Scientist: The target is a bacterial addiction module antidote protein.

Target sequence: MKVHEPFKSDVLKDVDVVTEALLDCIRTGDLETFRELLAAHLMTVNKVELAKKAGIGRRTIYDLIDPEKEFNPELSTISALIRALAA

Starting minibinder: SKKEELEAMLAKAQAKLKRLAKKKAALGKKVARLKKAGKTGTEEYKSAVRAYLRTAAFVQVALNKIKNIKIAMIDNALEENGLIPIHDQ

Predicted complex (target, then binder):
């Protein structure tokens, strides 16, 4: 098995793929997958840098990842995160 | 019961993974077919690649969820036998 193929990169680290998939979850109403996908991507990023770039607290990012926390983020928080990830 | 809840969650997640894997495979074949036909510069190809990659992300999310459910099932079995779950320590 090849170590490296064009379509075998870690897709959960690819911001363009992840943001398109997150939007698809919103369009289809699959908020369970939205939460899981967002958490998976956030686990791959530098959370200090992301929090600073998005203008939110690091704790907010860790809470979004934590499956034991209630998932009820403000839309403004999601928007800030997506804009920061895309920049 | 907790065991019954986890088994139901696993069955649902496995069914979803099966559907996503089938879709990913079909998209992978479409991408390969378009590439072999020399169509890598076309919108048809680019759209197929985006759909493939999006579906691949959903497959990986489903795999991660199944892994976490299986860990929870192991922890539940340990608790039912008076043992402390390792990942809760």
């Amino acid at each position: 098995m090849k170590v490296h193929e064009p379509f075998k990169s870690d897709v959960l680290k690819d911001v363009d793929v992840v943001t398109e998939a997150l939007l698809d979850c919103i369009r289809t109403g699959d908020l369970e997958t939205f939460r899981e996908l967002l958490a998976a991507h956030l686990m791959t990023v530098n959370k200090v840098e992301l929090a600073k770039k998005a203008g939110i607290g690091r704790r907010t990012i860790y809470d979004l990842i934590d499956p034991e926390k209630e998932f009820n983020p403000e839309l403004s928080t999601i928007s800030a995160l997506i804009r920061a990830l895309a920049a | 019961s907790k065991k019954e809840e986890l088994e139901a969650m696993l069955a649902k997640a496995q069914a979803k993974l099966k559907r996503l894997a089938k879709k990913k495979a079909a998209l992978g074949k479409k991408v390969a077919r378009l590439k072999k036909a020399g169509k890598t510069g076309t919108e048809e190809y680019k759209s197929a690649v985006r759909a493939y990659l999006r579906t691949a992300a959903f497959v990986q999310v489903a795999l991660n969820k199944i892994k976490n459910i299986k860990i929870a099932m192991i922890d539940n079995a340990l608790e039912e036998n008076g043992l402390i779950p390792i990942h809760d320590q």

All structures and binding effects here come from computed models of the complex, not from measurements.

Pick the word for the R54M/A57E design's binding: stronger or weaker?

Colleague: Much weaker, as predicted. The binder's Arg54 loses its salt bridge to target Glu20, and a charge replaces Ala57 beside the target's hydrophobic Val11, Leu12 and Val17. Either could hurt, but the models settle on no reliable arrangement to inspect.

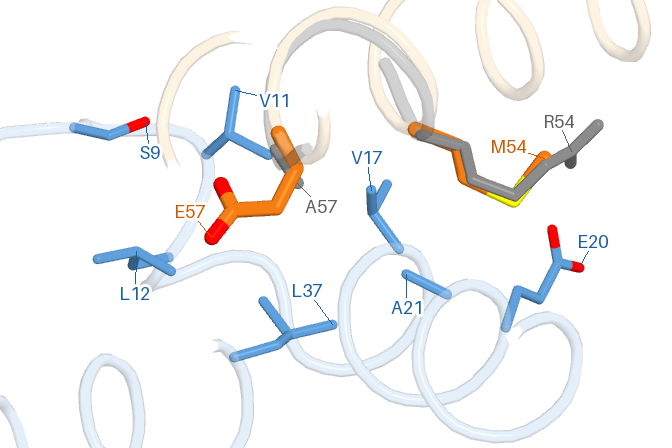
R54M/A57E near target Val11, Leu12, Val17 and Glu20, with old side chains gray, new ones orange and target residues blue. These views use one predicted model apiece and draw its polar contacts as dashes; the text goes by what most predictions agree on, which may be fewer bonds.

Scientist: With K12E/L53N, would you call the result a stronger or weaker binder?

Colleague: Stronger in the models, so this becomes the parent for further changes. Binder Lys12 grazes target Glu32, whereas Glu12 has no stable partner. Binder Asn53 rests on target Val17 just as leucine does. The binder shifts position, and these contacts don't explain the gain.

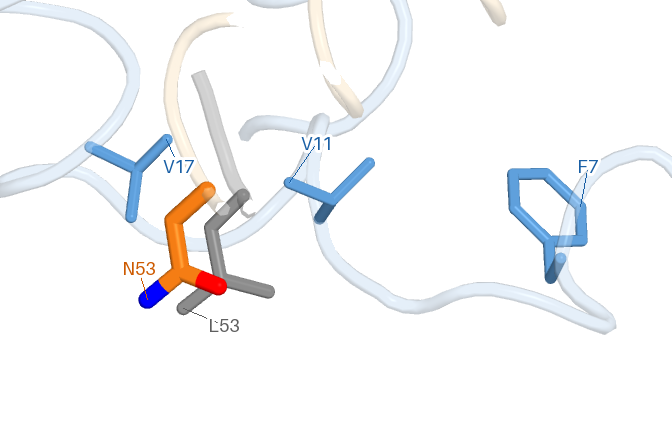
L53N beside target Phe7, Val11 and Val17.

Scientist: Does R54M/A57L sacrifice binding strength?

Colleague: Yes, predicted strength falls. Binder Leu57 reaches further than alanine into the target's hydrophobic patch, meeting Val18 and Leu37, but binder Gln60 and Val61 lose contacts. Binder Met54 touches target Glu20 without arginine's salt bridge. The extra packing apparently cannot cover those losses.

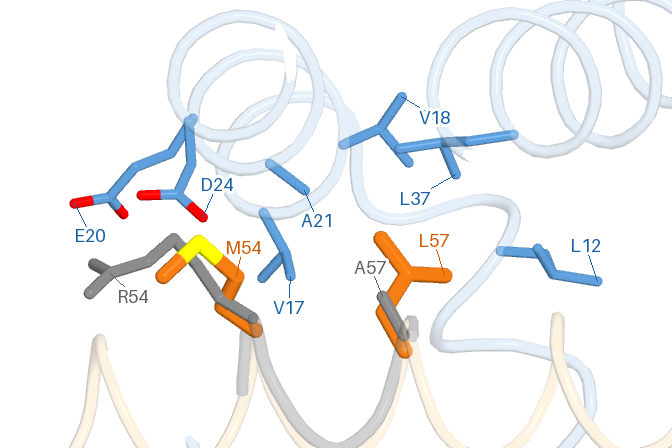
R54M/A57L with target Val18, Glu20, Asp24 and Leu37.

Scientist: Rate R50Y/Q60S as positive, negative or null for affinity.

Colleague: Strongly negative, the predictions say. The parent's Arg50 forms a salt bridge with target Glu20, while tyrosine lies against target Met1 instead. Binder Ser60 still meets target Leu12, though with a shorter side chain. Either change could be responsible.

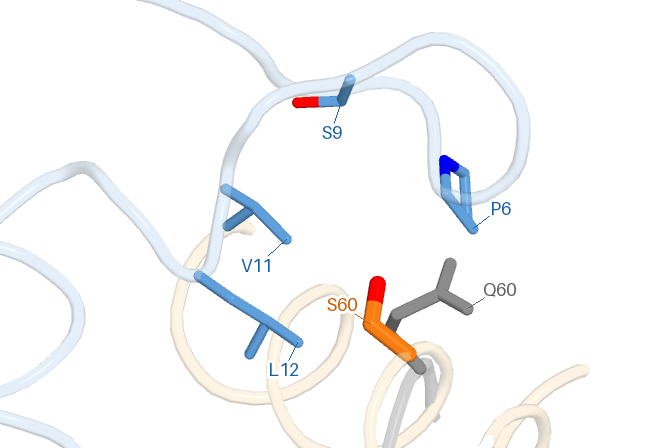
Q60S near target Ser9, Val11 and Leu12.

Scientist: Which word fits R54E/F58L, stronger or weaker?

Colleague: Far weaker by prediction, with no dependable placement on the target. Binder position 54 turns negative where it faces target Glu20, suggesting repulsion. The binder also gives up the Phe58 ring that covers target Ala21, Cys25 and Thr33.

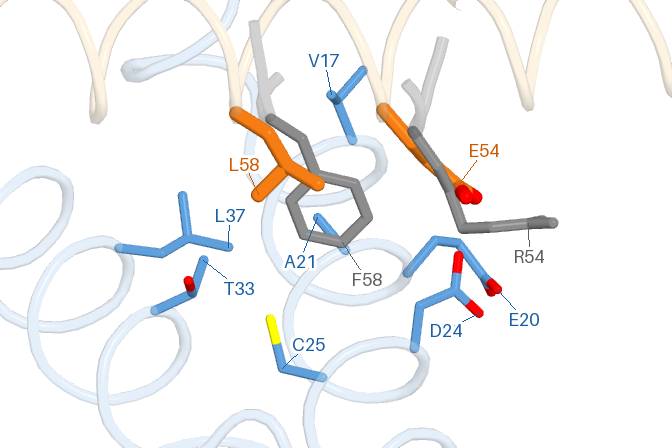
R54E/F58L with target Glu20, Ala21, Cys25 and Thr33.

Scientist: Would A57G/K65Q make a stronger or weaker binder?

Colleague: A much weaker one is expected, and its docking is uncertain. Neutral glutamine cannot reproduce binder Lys65's salt bridges to target Glu32 and Glu36. Glycine at binder position 57 removes a small hydrophobic contact and may loosen the second helix.

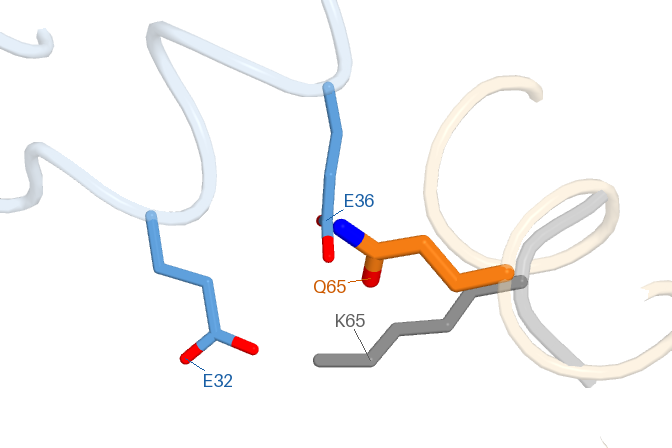
K65Q near target Glu32 and Glu36, with the variant overlaid on the parent's pose.

Scientist: Does R54H/K65H cost binding strength?

Colleague: Yes, a great deal in the models, which find no convincing complex. Histidine is shorter than arginine or lysine and mostly neutral, so it probably cannot maintain their salt bridges to target Glu20, Glu32 and Glu36.

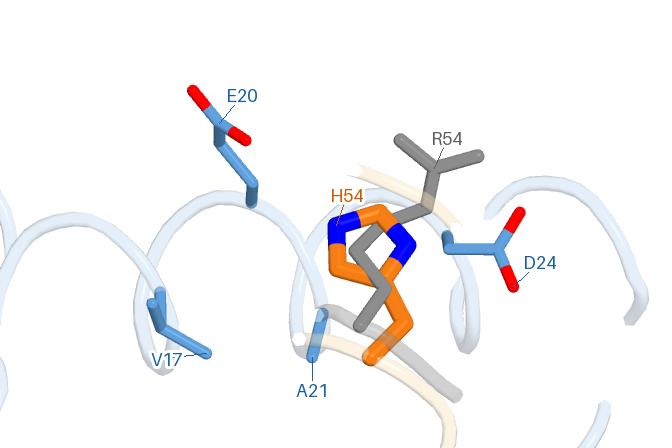
R54H beside target Glu20, Ala21 and Asp24.

Scientist: Is A56L/N64W positive, negative or null for affinity?

Colleague: Positive, as computed, and it becomes the parent. Binder Asn64 only brushes target Leu12, but tryptophan spreads over target Val3, Pro6, Ala39, Ala40 and Met43 and hydrogen bonds to the His4 backbone. A broad ring suits that largely nonpolar surface. Binder Leu56 also sits more firmly on target Val11. The binder shifts, bringing its Lys67 to target Glu5 and Phe7, and its Asn68 to target Met1.

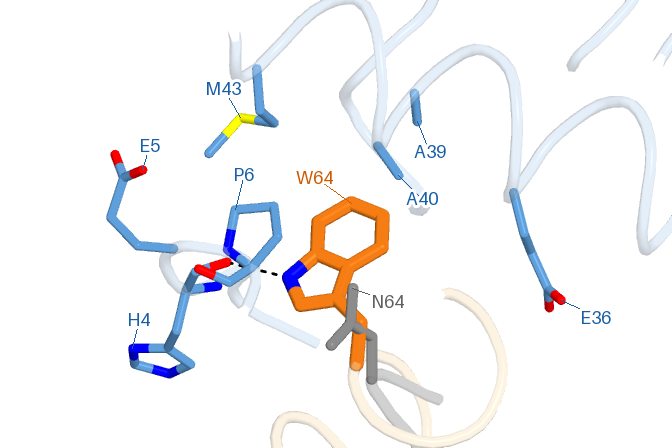
N64W among target His4, Pro6, Ala39, Ala40 and Met43.

Scientist: Stronger or weaker for F58L/K67F?

Colleague: Weaker, by prediction. Binder Leu58 only skims target Thr33 and Leu37, losing the ring's packing. Binder Phe67 lies against target His4 and Phe7 but cannot make lysine's hydrogen bond to the target's Glu5 backbone. Both losses may contribute.

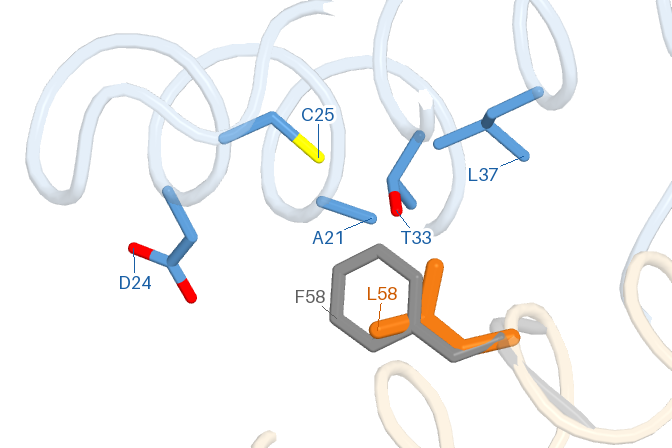
F58L near target Ala21, Cys25, Thr33 and Leu37.

Scientist: Would you call N53K/L63I a stronger or weaker binder?

Colleague: Weaker in the models. Binder Lys53 keeps the contact with target Val17, but Ile63 loses leucine's hold on target Phe7. Isoleucine branches nearer the backbone, which may spoil the fit. Binder Lys67 also loses its hydrogen bond.

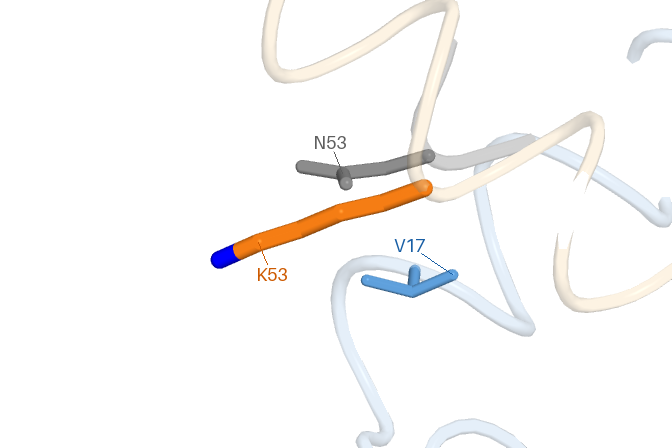
N53K beside target Val17.

Scientist: Does R50N/L63Y give up binding strength?

Colleague: Yes, predicted binding weakens. Binder Asn50 hardly reaches target Glu20, ending that salt bridge, and Tyr63 fails to keep leucine's contact with target Phe7. The binder moves, and its Trp64 loses contacts with target Val3 and His4, so the damage seems to spread.

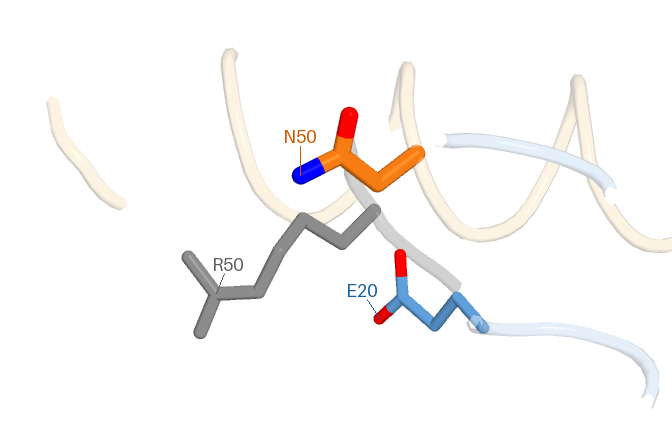
R50N beside target Glu20.

Scientist: How would you rate R50K/L63I for affinity?

Colleague: Negative, the models suggest. Both changes look conservative, yet binder Lys50 lets go of target Glu20, and Ile63 again misses target Phe7. Binder Arg54 and Lys67 lose interactions too. Matching charge or hydrophobicity seems insufficient when the shape differs.

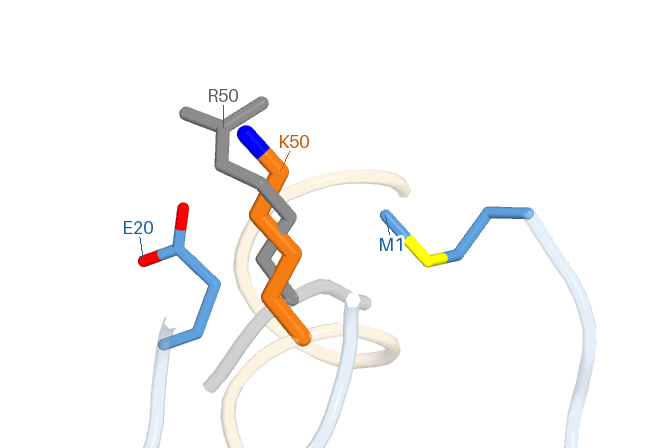
R50K with target Met1 and Glu20.

Scientist: Pick a word for A57M/F58M: stronger or weaker?

Colleague: Much weaker, as modelled. Binder Met57 presses into the target patch around Val11, Leu12 and Leu37 that alanine only grazes. Binder Met58 keeps target Thr33 but loses Ala21 and Cys25. Filling one patch apparently doesn't compensate for uncovering its neighbour.

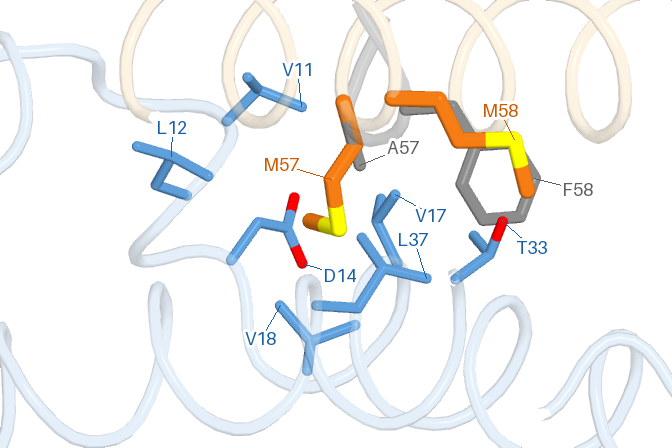
A57M/F58M with target Val11, Leu12, Thr33 and Leu37.

Scientist: Would R54V/F58M bind more strongly or more weakly?

Colleague: More weakly, by prediction. Binder Val54 still touches target Glu20 and Ala21 but has no charge for a salt bridge. Binder Met58 meets target Ala21 and Asp24, leaving Cys25 and Thr33. A flexible chain seems a poor substitute for the flat ring.

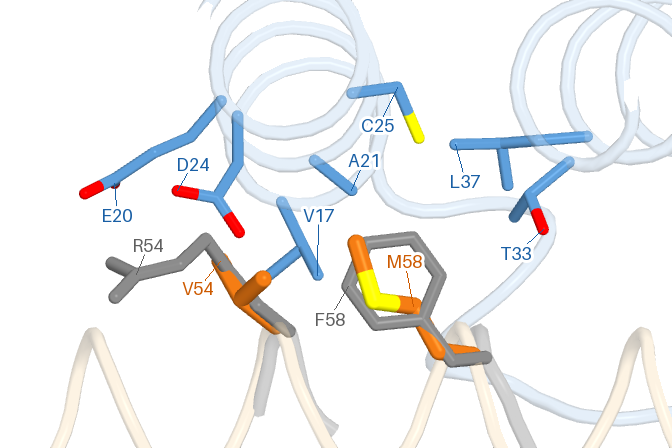
R54V/F58M near target Glu20, Ala21, Asp24, Cys25 and Thr33.

Scientist: Does N68Y/H87K sacrifice strength?

Colleague: Yes, computed binding drops. Binder Asn68 nestles against target Met1 and Val3 and hydrogen bonds to the His4 backbone, whereas the bulkier tyrosine bonds to target Glu68 instead. Binder Lys87 loses histidine's contact with target His4. The binder shifts, possibly because it fits the target's N-terminal stretch less well.

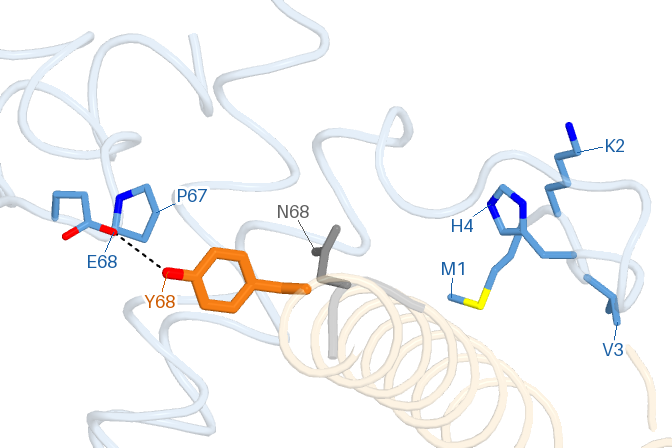
N68Y with target Met1, Val3, His4 and Glu68.

Scientist: Positive, negative or null for A57F/Q60M?

Colleague: Negative for predicted affinity. Binder Phe57 contacts the target's hydrophobic patch far more extensively than alanine, and Met60 keeps glutamine's contacts with target Ser9 and Leu12. However, binder Lys16 loses its salt bridge to target Asp30. Crowding is possible, but the contacts give no clear explanation.

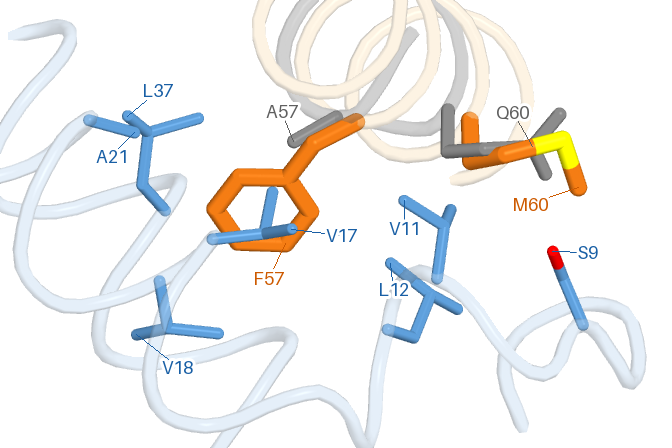
A57F/Q60M among target Ser9, Leu12, Val17 and Leu37.

Scientist: Which describes L56A/H87D, stronger or weaker?

Colleague: Stronger, as predicted, making it the new parent. Binder Ala56 still reaches target Val11, so leucine seems dispensable. In the binder's loop, His87 simply rests on target His4, while Asp87 hydrogen bonds to it and lies against target Lys2, a suitable neighbour for an acid. Binder Arg54 adds a salt bridge to target Asp24, although binder Lys16 and Arg50 lose theirs.

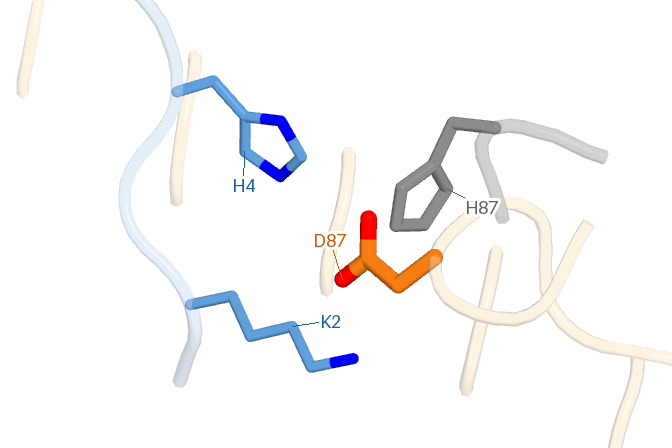
H87D near target Lys2 and His4, with the old binder overlaid on the new pose.

Scientist: Would M9E/I71A give a stronger or weaker binder?

Colleague: Far weaker in the models. Binder Met9 lightly touches target Met1, and binder Ile71 leans on target His4. Neither replacement holds a contact, and binder Asn68 and Ile69 lose packing too. The target's N-terminus may need this nonpolar support.

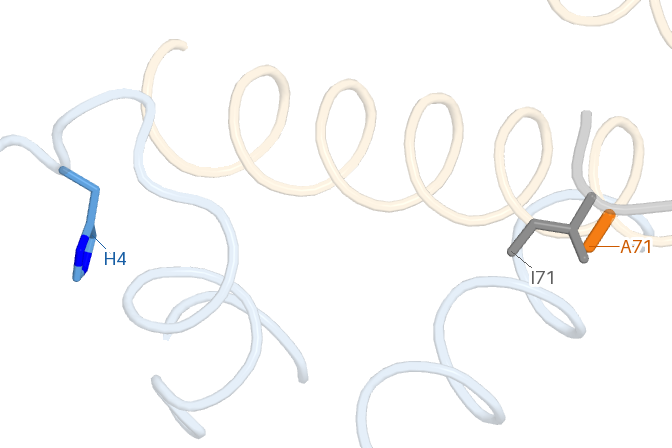
I71A beside target His4.

Scientist: Does R54E/Q60T cost binding strength?

Colleague: Yes, the predicted loss is large. The parent's Arg54 pairs with target Glu20 and Asp24, whereas glutamate loses both bridges and sits close to Asp24, probably repelling it. Binder Thr60 keeps target Leu12 but loses Ser9.

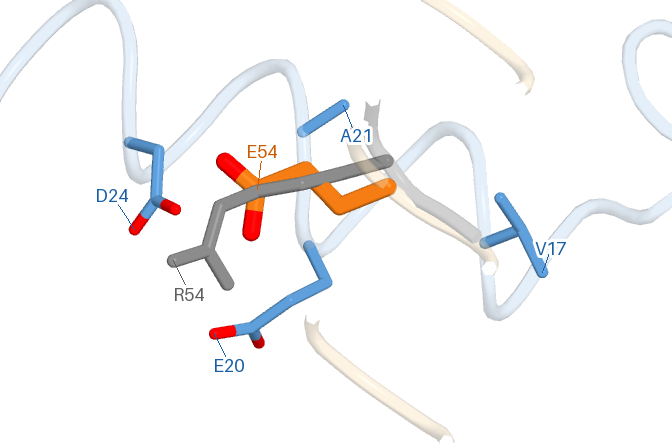
R54E with target Glu20, Ala21 and Asp24.

Scientist: Which design comes out best overall?

Colleague: The one carrying K12E/L53N/N64W/H87D, with position 56 back to alanine. It is predicted to bind far better than the start, with a confidently modelled interface.

Final sequence: SKKEELEAMLAEAQAKLKRLAKKKAALGKKVARLKKAGKTGTEEYKSAVRAYNRTAAFVQVALWKIKNIKIAMIDNALEENGLIPIDDQ

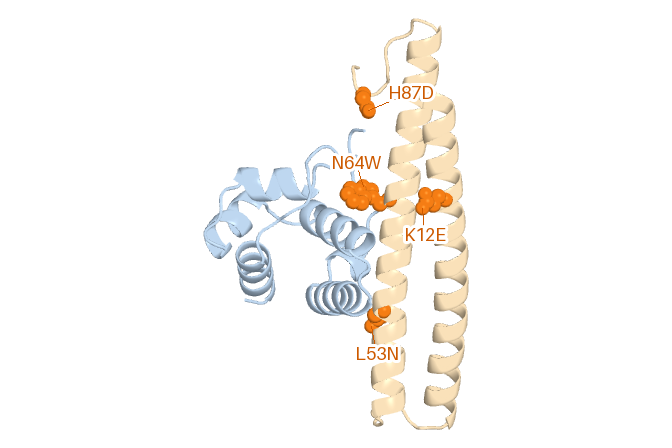
The final complex, with the target pale blue, the binder pale orange and side chains that differ from the start as orange spheres.

Scientist: So what does this target want from a binder?

Colleague: The predictions favor a helix with positive charges facing the target's acids: binder Arg54 for target Glu20 and Asp24, and binder Lys65 for target Glu32 and Glu36. They favor aromatic rings on the nonpolar surfaces, with binder Phe58 over target Ala21 and Cys25, and binder Trp64 between target Pro6 and Met43. The binder's Leu63, Lys67, Asn68, Ile71 and Asp87 hold the target's N-terminal stretch through packing and hydrogen bonds, while its Gln60 covers target Ser9 and Leu12.

Because the changes come in pairs, each residue's role remains an inference. On the binder, the models favor keeping alanine at 57 and avoiding neutral or acidic residues at 54, loss of the charge at 65, loss of the ring at 58, and reshaping at 63. Larger side chains at 57 add contacts, yet every design carrying one is predicted to bind more weakly.